# Fitting a nanobody to a YCII-related domain

This site on a YCII-related domain-containing protein from Alphaproteobacteria mixes methionines and aromatic rings with acidic side chains and exposed loop backbone. A binder has to cover the nonpolar surface without leaving buried polar groups unpartnered. All structures and binding outcomes here come from computation, not measurement.

Target sequence: MADKRFMYIYHGGSDMRQPETDEARNAEMARWQSWMDGIRDHIADEGAPAGKSHTVSRDGVAHDGGPNPVFGYTLVNATDIDEAIAMAKDCPMVLDGGSIEVCEAMQM

Starting nanobody: QVQLVESGGGMVQPGGSLRLSCAASGFPFSSSGMSWVRRAPGKGPEWVSTIGPDPDDTSYADSVKGRFTISRDNAKNTLYLQMNSLKPEDTALYYCARNLFLFRPGALSHWGQGTQVTVSS

Co-folded model of the target and the binder:
């Protein structure tokens, strides 16, 4: 059966604890590499960083990134939302105090 | 397709210098954070240095501060690492990598194949 496409939208990076030593930084990098390698066959687009976000609404424009600013994205293929969520749970962003918004990018 | 191709590695005596280059394509290089990472024999990956889209925004591992200088040429889509005062413990495969986020160098979305640096008598 054909896979579906999901967006991983990364949030909360500015609130994550910064590594204080080279050892902690290297451990974090290793966890990211391991996670990316583990989902490699599912990656449709490794993604890109996001610059500062701006929220346009009926009330105007908020230039502060809102309450939950976007830090980047990755696109993955998965059979369903449950698989996409399961892969996201192991992401270092989630484990270190940030979050990933997971939603299907509907293919028309 | 993102491509990162390192060059400039080689064998050098302790105290010597090398300059690594990384040719980048397939993404907006000038708006991306970039990193150098190395892997010594039998060891996991070790972060070396990161440079932001702003070339003045640089950071270094404690083990290389004062000896290594990261730089970039956005017109040529090229990342550089000038390595001076090389030591045997700098022996490693050196990778060019693209940062997934602008503010946190630990998350690396794309890696090159690496270029070998060997420091020995």
């Amino acid at each position: 059966m054909a896979d579906k496409r999901f967006m991983y939208i990364y949030h909360g990076g500015s609130d994550m604890r910064q590594p204080e030593t080279d050892e902690a930084r290297n451990a974090e990098m290793a966890r990211w590499q391991s996670w990316m390698d583990g989902i490699r066959d599912h990656i449709a687009d490794e993604g890109a960083p996001a610059g500062k976000s701006h929220t346009v609404s009926r009330d105007g424009v908020a230039h502060d990134g809102g309450p939950n600013p976007v830090f980047g994205y990755t696109l993955v293929n998965a059979t369903d939302i449950d698989e996409a969520i399961a892969m996201a749970k192991d992401c270092p962003m989630v484990l270190d105090g940030g979050s990933i918004e997971v939603c299907e990018a509907m293919q028309m | 397709q993102v491509q990162l191709v390192e060059s400039g590695g080689g064998m050098v005596q302790p105290g010597g210098s090398l300059r690594l280059s990384c040719a980048a394509s397939g993404f907006p290089f000038s708006s991306s954070g970039m990193s150098w990472v190395r892997r010594a024999p039998g060891k996991g990956p070790e972060w070396v240095s990161t440079i932001g889209p702003d070339p003045d925004d640089t950071s270094y591992a404690d083990s290389v501060k004062g000896r290594f200088t990261i730089s970039r040429d956005n017109a040529k889509n090229t990342l550089y690492l000038q390595m001076n005062s090389l030591k045997p413990e700098d022996t490693a495969l050196y990778y060019c990598a693209r940062n997934l986020f602008l503010f946190r160098p630990g998350a690396l979305s794309h890696w090159g194949q690496g270029t070998q640096v060997t420091v020995s008598s």

Numbering runs sequentially along each chain and follows no antibody scheme. At the start, the nanobody's framework lies against the target helix bearing Arg25, Asn26 and Met29, while its third binding loop, CDR3, reaches target Tyr10, Trp32 and Phe71. Each mutant is made from, and compared with, the working design, meaning the best so far.

## 1. Position 106

This mutant has phenylalanine in place of Gly106, a CDR3 residue that grazes target Glu28, Met29 and Trp32. The mutation is predicted to be advantageous and enters the working design. The ring rests against target Pro19, Arg25, Glu28 and Met29, probably filling space that glycine leaves empty.

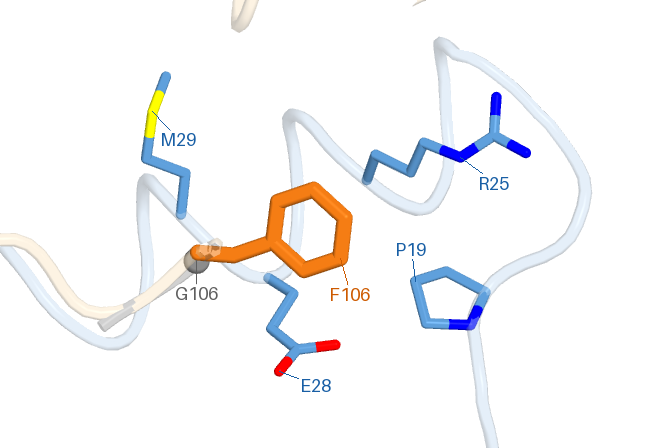
Phenylalanine (new, orange) in place of Gly106 (old, gray), with target Pro19, Arg25, Glu28 and Met29 in blue. These views use one predicted model apiece and draw its polar contacts as dashes; only those that persist from model to model count as bonds in the text.

## 2. Position 106

Histidine goes in place of Phe106, which covers target Pro19, Arg25, Glu28 and Met29. This is predicted to be damaging. Histidine loses the Pro19 contact, suggesting that a smaller, more polar ring suits this patch less well.

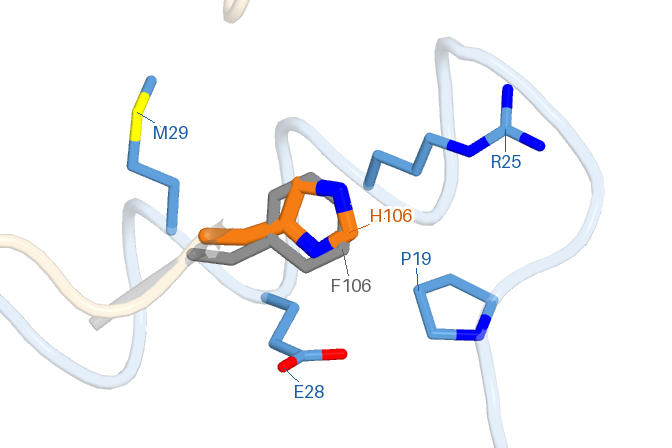
Histidine in place of Phe106, beside target Pro19, Arg25, Glu28 and Met29.

## 3. Positions 99, 100, 101 and 110

The mutant carries isoleucine in place of Asn99, tyrosine in place of Leu100, methionine in place of Phe101 and arginine in place of His110. Asn99 and Leu100 skim the target, Phe101 nestles among its Tyr10, Trp32, Phe71 and Met93, and His110 meets its Glu46.

The set is predicted to be severely damaging. The binder shifts, and although Arg110 forms a salt bridge with target Glu46, Met101 finds no lasting partner. Losing the aromatic ring is one plausible cause.

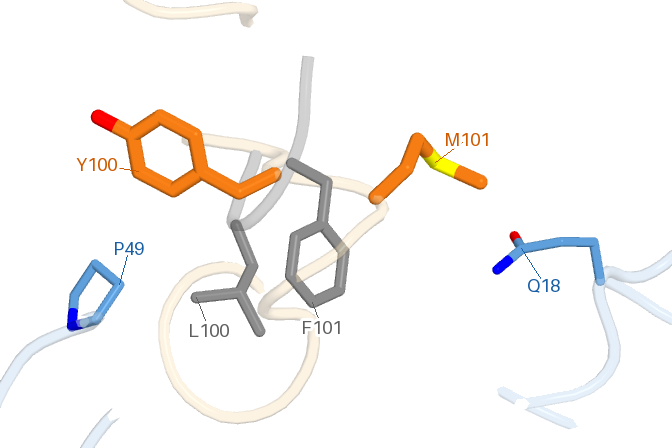
Methionine in place of Phe101 and tyrosine in place of Leu100 near target Gln18 and Pro49, with the old binder overlaid on the new pose.

## 4. Positions 98, 101, 103 and 107

Here glutamine stands in place of Arg98, arginine in place of Phe101, valine in place of Phe103 and glycine in place of Ala107. Arg98 and Phe103 brush target loops, Phe101 occupies the aromatic cluster, and Ala107 touches target Trp32.

Together they are predicted to be highly damaging. The binder moves, its framework loses contacts with target Asp22, and Arg101 only grazes target Gly51 and Lys52. The nonpolar cluster probably disfavors a charge, though the other mutations may contribute.

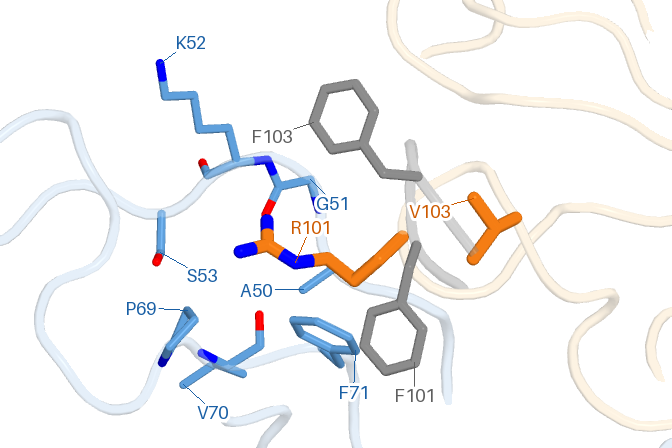
Arginine in place of Phe101 and valine in place of Phe103 near target Gly51, Lys52 and Phe71, with the old binder overlaid on the new pose.

## 5. Positions 101 and 104

Valine goes in place of Phe101 in the cluster, and tyrosine in place of Arg104, which touches target Met16, hydrogen-bonds to the Arg17 backbone and pairs with Glu28 and Asp96. The pair is predicted to be damaging. Tyr104 hydrogen-bonds to both acids, but Val101 falls short of target Trp32 and Met93, the likelier cost.

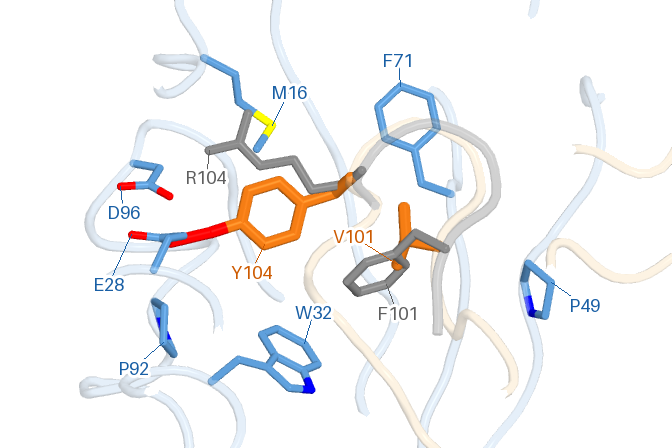
Tyrosine in place of Arg104 and valine in place of Phe101, with target Glu28, Trp32, Phe71 and Asp96.

## 6. Positions 100, 106, 107 and 110

This mutant has asparagine in place of Leu100, methionine in place of Phe106, and arginine in place of both Ala107 and His110. Leu100 makes only glancing contact, Phe106 and Ala107 lie on the target helix, and His110 meets target Glu46.

The result is predicted to be severely damaging. The binder repositions, Met106 and Arg107 lack stable contacts, and Arg110 approaches the like-charged target Arg40. Lost helix packing and repulsion may both matter.

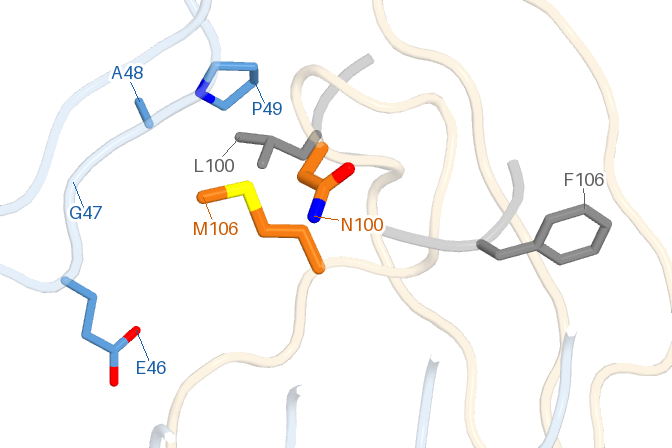
Methionine in place of Phe106 and asparagine in place of Leu100, with target Glu46 through Pro49 and the old binder overlaid on the new pose.

## 7. Position 104

Glycine in place of Arg104 removes the side chain that pairs with target Glu28 and Asp96. It is predicted to be tolerated but brings no gain, so arginine stays. The Gly104 backbone hydrogen-bonds to target Gln18, and binder Pro105 settles against target Trp32 and Phe71, perhaps offsetting the lost salt bridges.

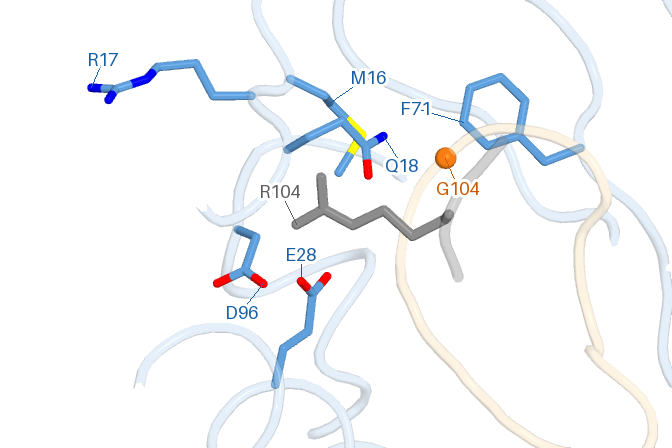
Glycine in place of Arg104, with target Gln18, Glu28 and Asp96.

## 8. Positions 31 and 106

Asparagine goes in place of Ser31, a CDR1 residue with no regular target partner, and glycine in place of Phe106 on the target helix. The mutant is predicted to be damaging. Asn31 hardly reaches target Pro49, and Gly106 only skims Met29 and Trp32, so the reopened gap is probably responsible.

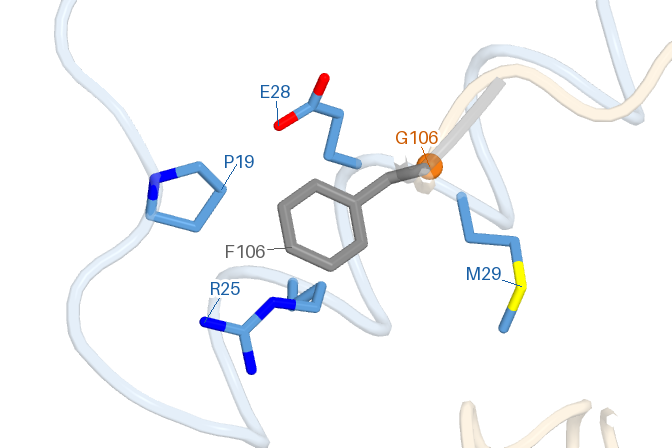
Glycine in place of Phe106, beside target Pro19, Arg25, Glu28 and Met29.

## 9. Positions 98, 100, 101 and 108

The mutations are tyrosine in place of Arg98, lysine in place of Leu100, tyrosine in place of Phe101 and tryptophan in place of Leu108. Arg98 and Leu100 touch lightly, Phe101 fills the cluster, and Leu108 rests on target Met29.

This combination is predicted to be severely damaging. No reliable binding arrangement emerges, so contacts cannot explain the loss.

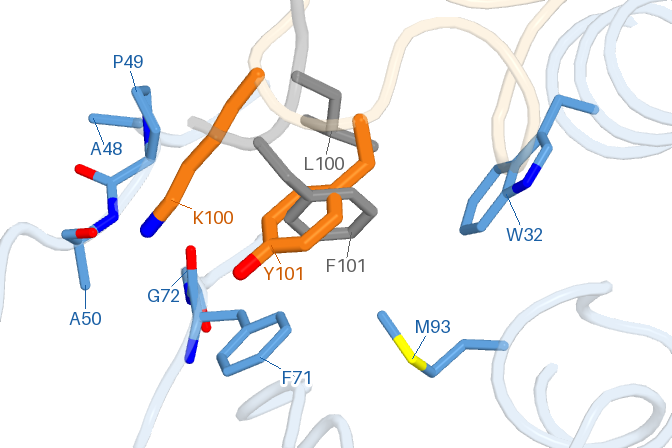
Tyrosine in place of Phe101 and lysine in place of Leu100, overlaid on the earlier pose near target Trp32, Phe71 and Met93.

## 10. Positions 99 and 108

Phenylalanine goes in place of Asn99, which grazes target Pro49, and histidine in place of Leu108, which contacts target Met29. The pair is predicted to be highly damaging. The binder cannot be placed with confidence, and a disturbed CDR3 shape is only a guess at the cause.

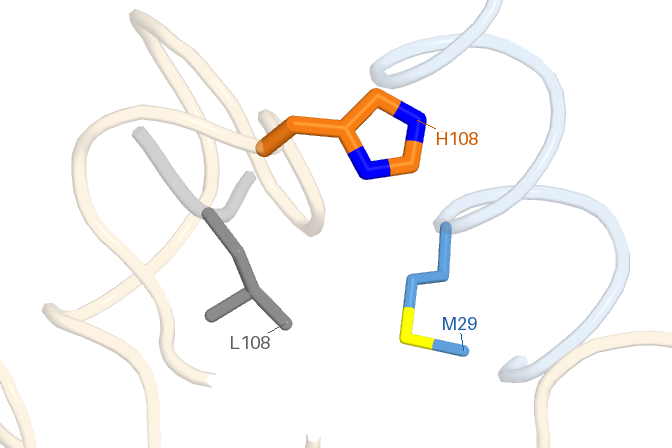
Histidine in place of Leu108, overlaid on the earlier pose beside target Met29.

## 11. Positions 31, 103, 104 and 106

This mutant combines asparagine in place of Ser31, aspartate in place of Phe103, tyrosine in place of Arg104 and glycine in place of Phe106. Ser31 and Phe103 offer little contact, whereas Arg104 pairs with target acids and Phe106 covers the helix.

It is predicted to be damaging. Tyr104 lies against target Met16, Trp32, Phe71 and Met93, but this apparently cannot make up for the packing lost at position 106.

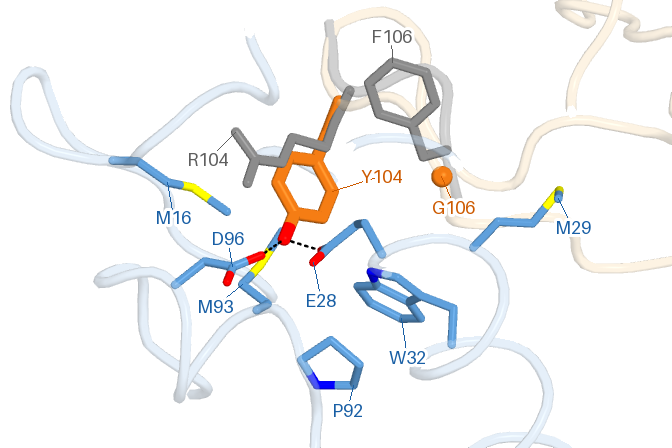
Tyrosine in place of Arg104 and glycine in place of Phe106, with target Met16, Glu28, Met29 and Trp32.

## 12. Position 102

Proline goes in place of Leu102, which leans on target Pro49. The mutation is predicted to be damaging. That contact survives, so the cause may lie in proline's constraint on the loop backbone.

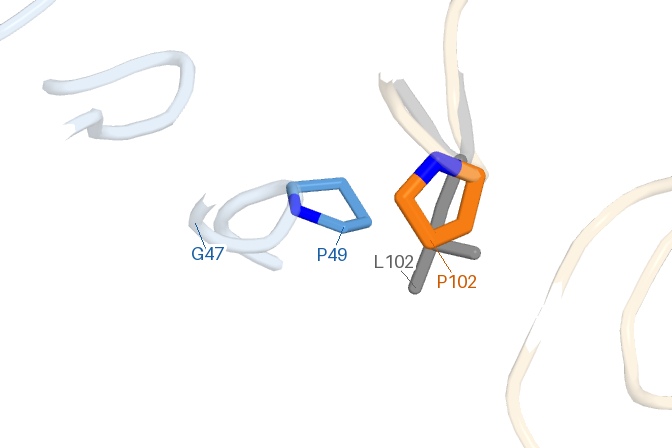
Proline in place of Leu102 near target Gly47 and Pro49, with the old binder overlaid on the new pose.

## 13. Positions 101 and 107

Valine in place of Phe101 accompanies methionine in place of Ala107, and both old residues touch target Trp32. The outcome is predicted to be damaging. Met107 reaches target Trp32 and Met93, but Val101 keeps only Phe71. Neighboring bulk seems a poor substitute for the ring.

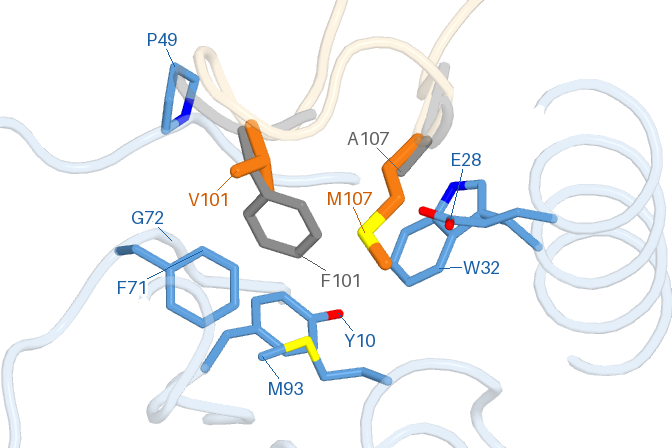
Valine in place of Phe101 and methionine in place of Ala107, with target Tyr10, Trp32, Phe71 and Met93.

## 14. Position 106

Tryptophan goes in place of Phe106, which spans target Pro19, Arg25, Glu28 and Met29. It is predicted to be tolerated, with essentially no change, and phenylalanine stays. Tryptophan covers the same residues and hydrogen-bonds to Glu28, suggesting that coverage matters more than the added bond.

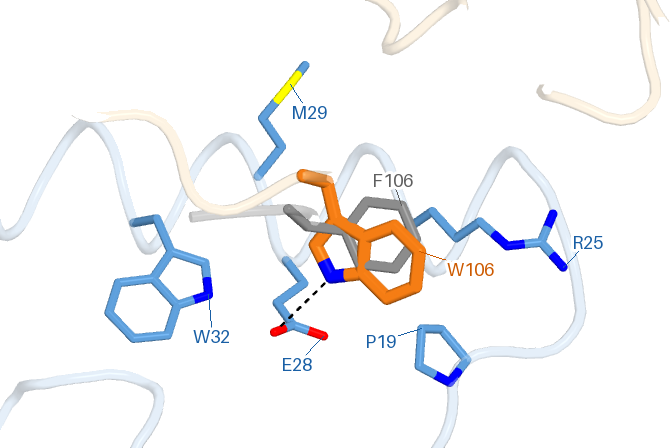
Tryptophan in place of Phe106, beside target Pro19, Arg25, Glu28 and Met29.

## 15. Position 100

This mutant has phenylalanine in place of Leu100, which loosely borders target Trp32, Met36, Glu46, Ala48 and Pro49. The mutation is predicted to be tolerated but is not kept. The ring fits more closely against Trp32, Met36 and Glu46, yet extra packing here appears to add little.

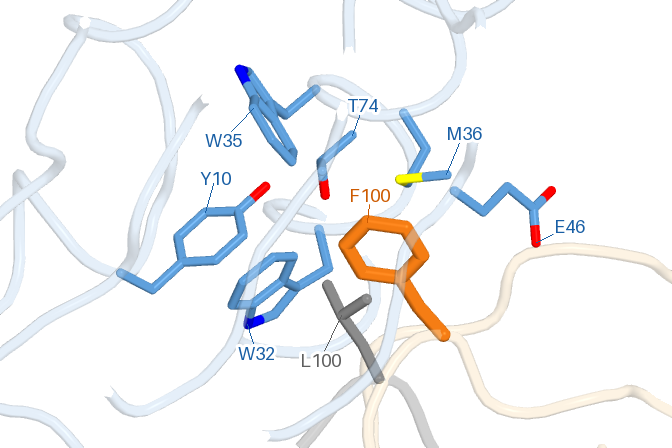
Phenylalanine in place of Leu100, with target Trp32, Met36 and Glu46.

## 16. Positions 99 and 108

Leucine goes in place of Asn99, at the edge of target Pro49, and tryptophan in place of Leu108, on target Met29. Together they are predicted to be severely damaging. Local contacts persist, but binder Asp62 and Ser63 lose their links to target Asp22, and Asp62 its salt bridge with Arg25. Added bulk may unsettle the framework's fit.

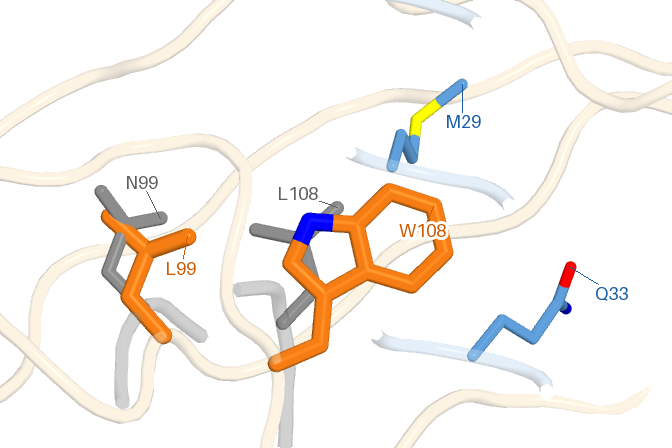
Tryptophan in place of Leu108 and leucine in place of Asn99, with target Met29 and Gln33.

## 17. Positions 28, 53, 103 and 106

The mutant carries threonine in place of Pro28, isoleucine in place of Pro53, aspartate in place of Phe103 and leucine in place of Phe106. Neither proline engages the target, Phe103 brushes its Gln18, and Phe106 covers its Pro19 and helix.

The set is predicted to be tolerated, leaving the working design unchanged. Leu106 keeps phenylalanine's partners, so this patch probably does not require an aromatic ring.

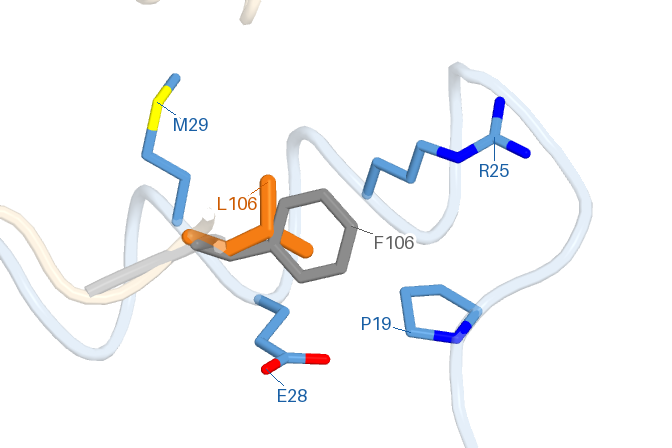
Leucine in place of Phe106, beside target Pro19, Arg25, Glu28 and Met29.

## 18. Positions 52 and 102

Glutamate goes in place of Gly52, a CDR2 residue without stable target contact, and asparagine in place of Leu102, on target Pro49. The pair is predicted to be advantageous, and both join the working design. Glu52 still has no target partner and Asn102 still meets Pro49, so the contacts do not explain the gain.

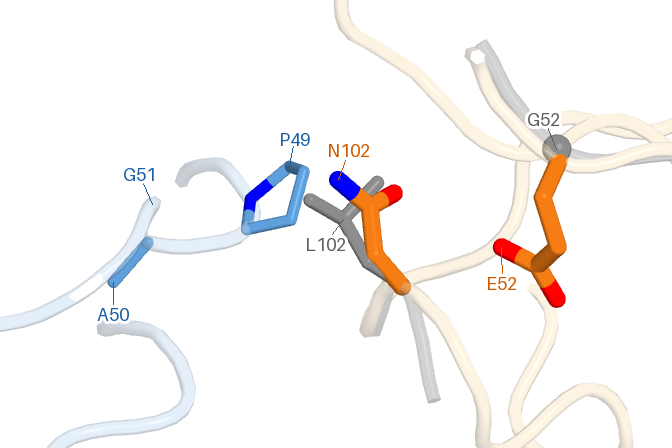
Asparagine in place of Leu102 and glutamate in place of Gly52, with target Pro49, Ala50 and Gly51.

## 19. Positions 31, 103, 104 and 109

This mutant has asparagine in place of Ser31, tyrosine in place of both Phe103 and Arg104, and threonine in place of Ser109. Arg104 engages target Met16, Arg17 and Glu28, while the others touch only lightly.

The combination is predicted to be advantageous and is kept whole. Tyr104 sits among target Met16, Gln18, Glu28, Trp32 and Phe71, hydrogen-bonding to Glu28 and Trp32. Tyr103 makes a backbone hydrogen bond with target Gln18, Thr109 meets target Glu46, and Asn31 stays peripheral. Tyr104's mix of packing and polarity may help, but no mutation can be credited alone.

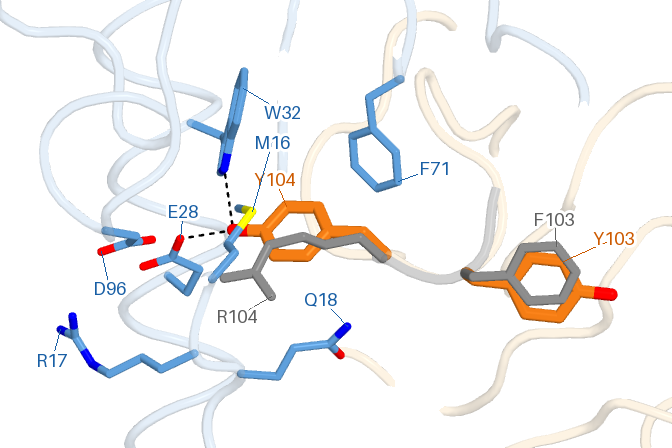
Tyrosine in place of both Arg104 and Phe103, with target Met16, Gln18, Glu28, Trp32 and Phe71.

## What the target wants

Mutant 19 is the best design and is predicted to be far better than the start, with a confidently modelled interface. It carries Asn31, Glu52, Asn102, Tyr103, Tyr104, Phe106 and Thr109.

Final sequence: QVQLVESGGGMVQPGGSLRLSCAASGFPFSNSGMSWVRRAPGKGPEWVSTIEPDPDDTSYADSVKGRFTISRDNAKNTLYLQMNSLKPEDTALYYCARNLFNYYPFALTHWGQGTQVTVSS

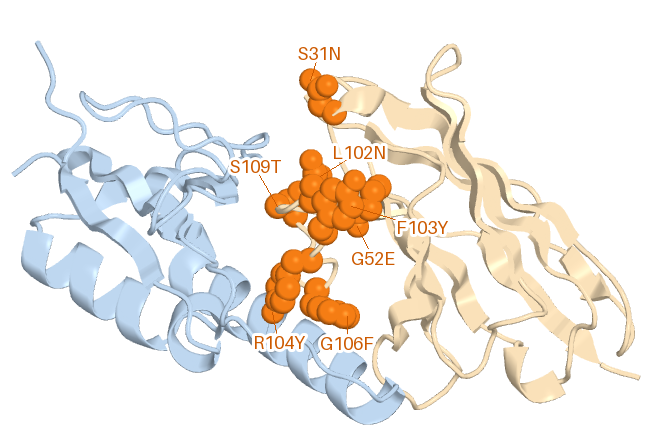
The final complex, with the target pale blue, the binder pale orange and side chains that differ from the start as orange spheres.

The predictions favor two nonpolar anchors in CDR3. Position 106 needs enough hydrophobic bulk to span target Pro19 and the adjacent helix: phenylalanine, tryptophan and apparently leucine serve, while glycine and histidine fall short. Position 101 appears to need phenylalanine against target Tyr10, Trp32, Phe71 and Met93. Every mutant replacing it fares worse, although each carries other mutations too.

Around these anchors, the favored designs keep binder Val37, Trp47, Asp62, Leu108 and Trp111 along the target helix. Position 104 is more permissive, with tyrosine offering both packing and hydrogen bonds. Position 103 accepts varied side chains, and position 100 takes leucine or phenylalanine.

The predictions argue against proline at 102 and against replacing Asn99 and Leu108 together. They also disfavor combined CDR3 mutations that dislodge an anchor and break the framework's contacts with target Asp22.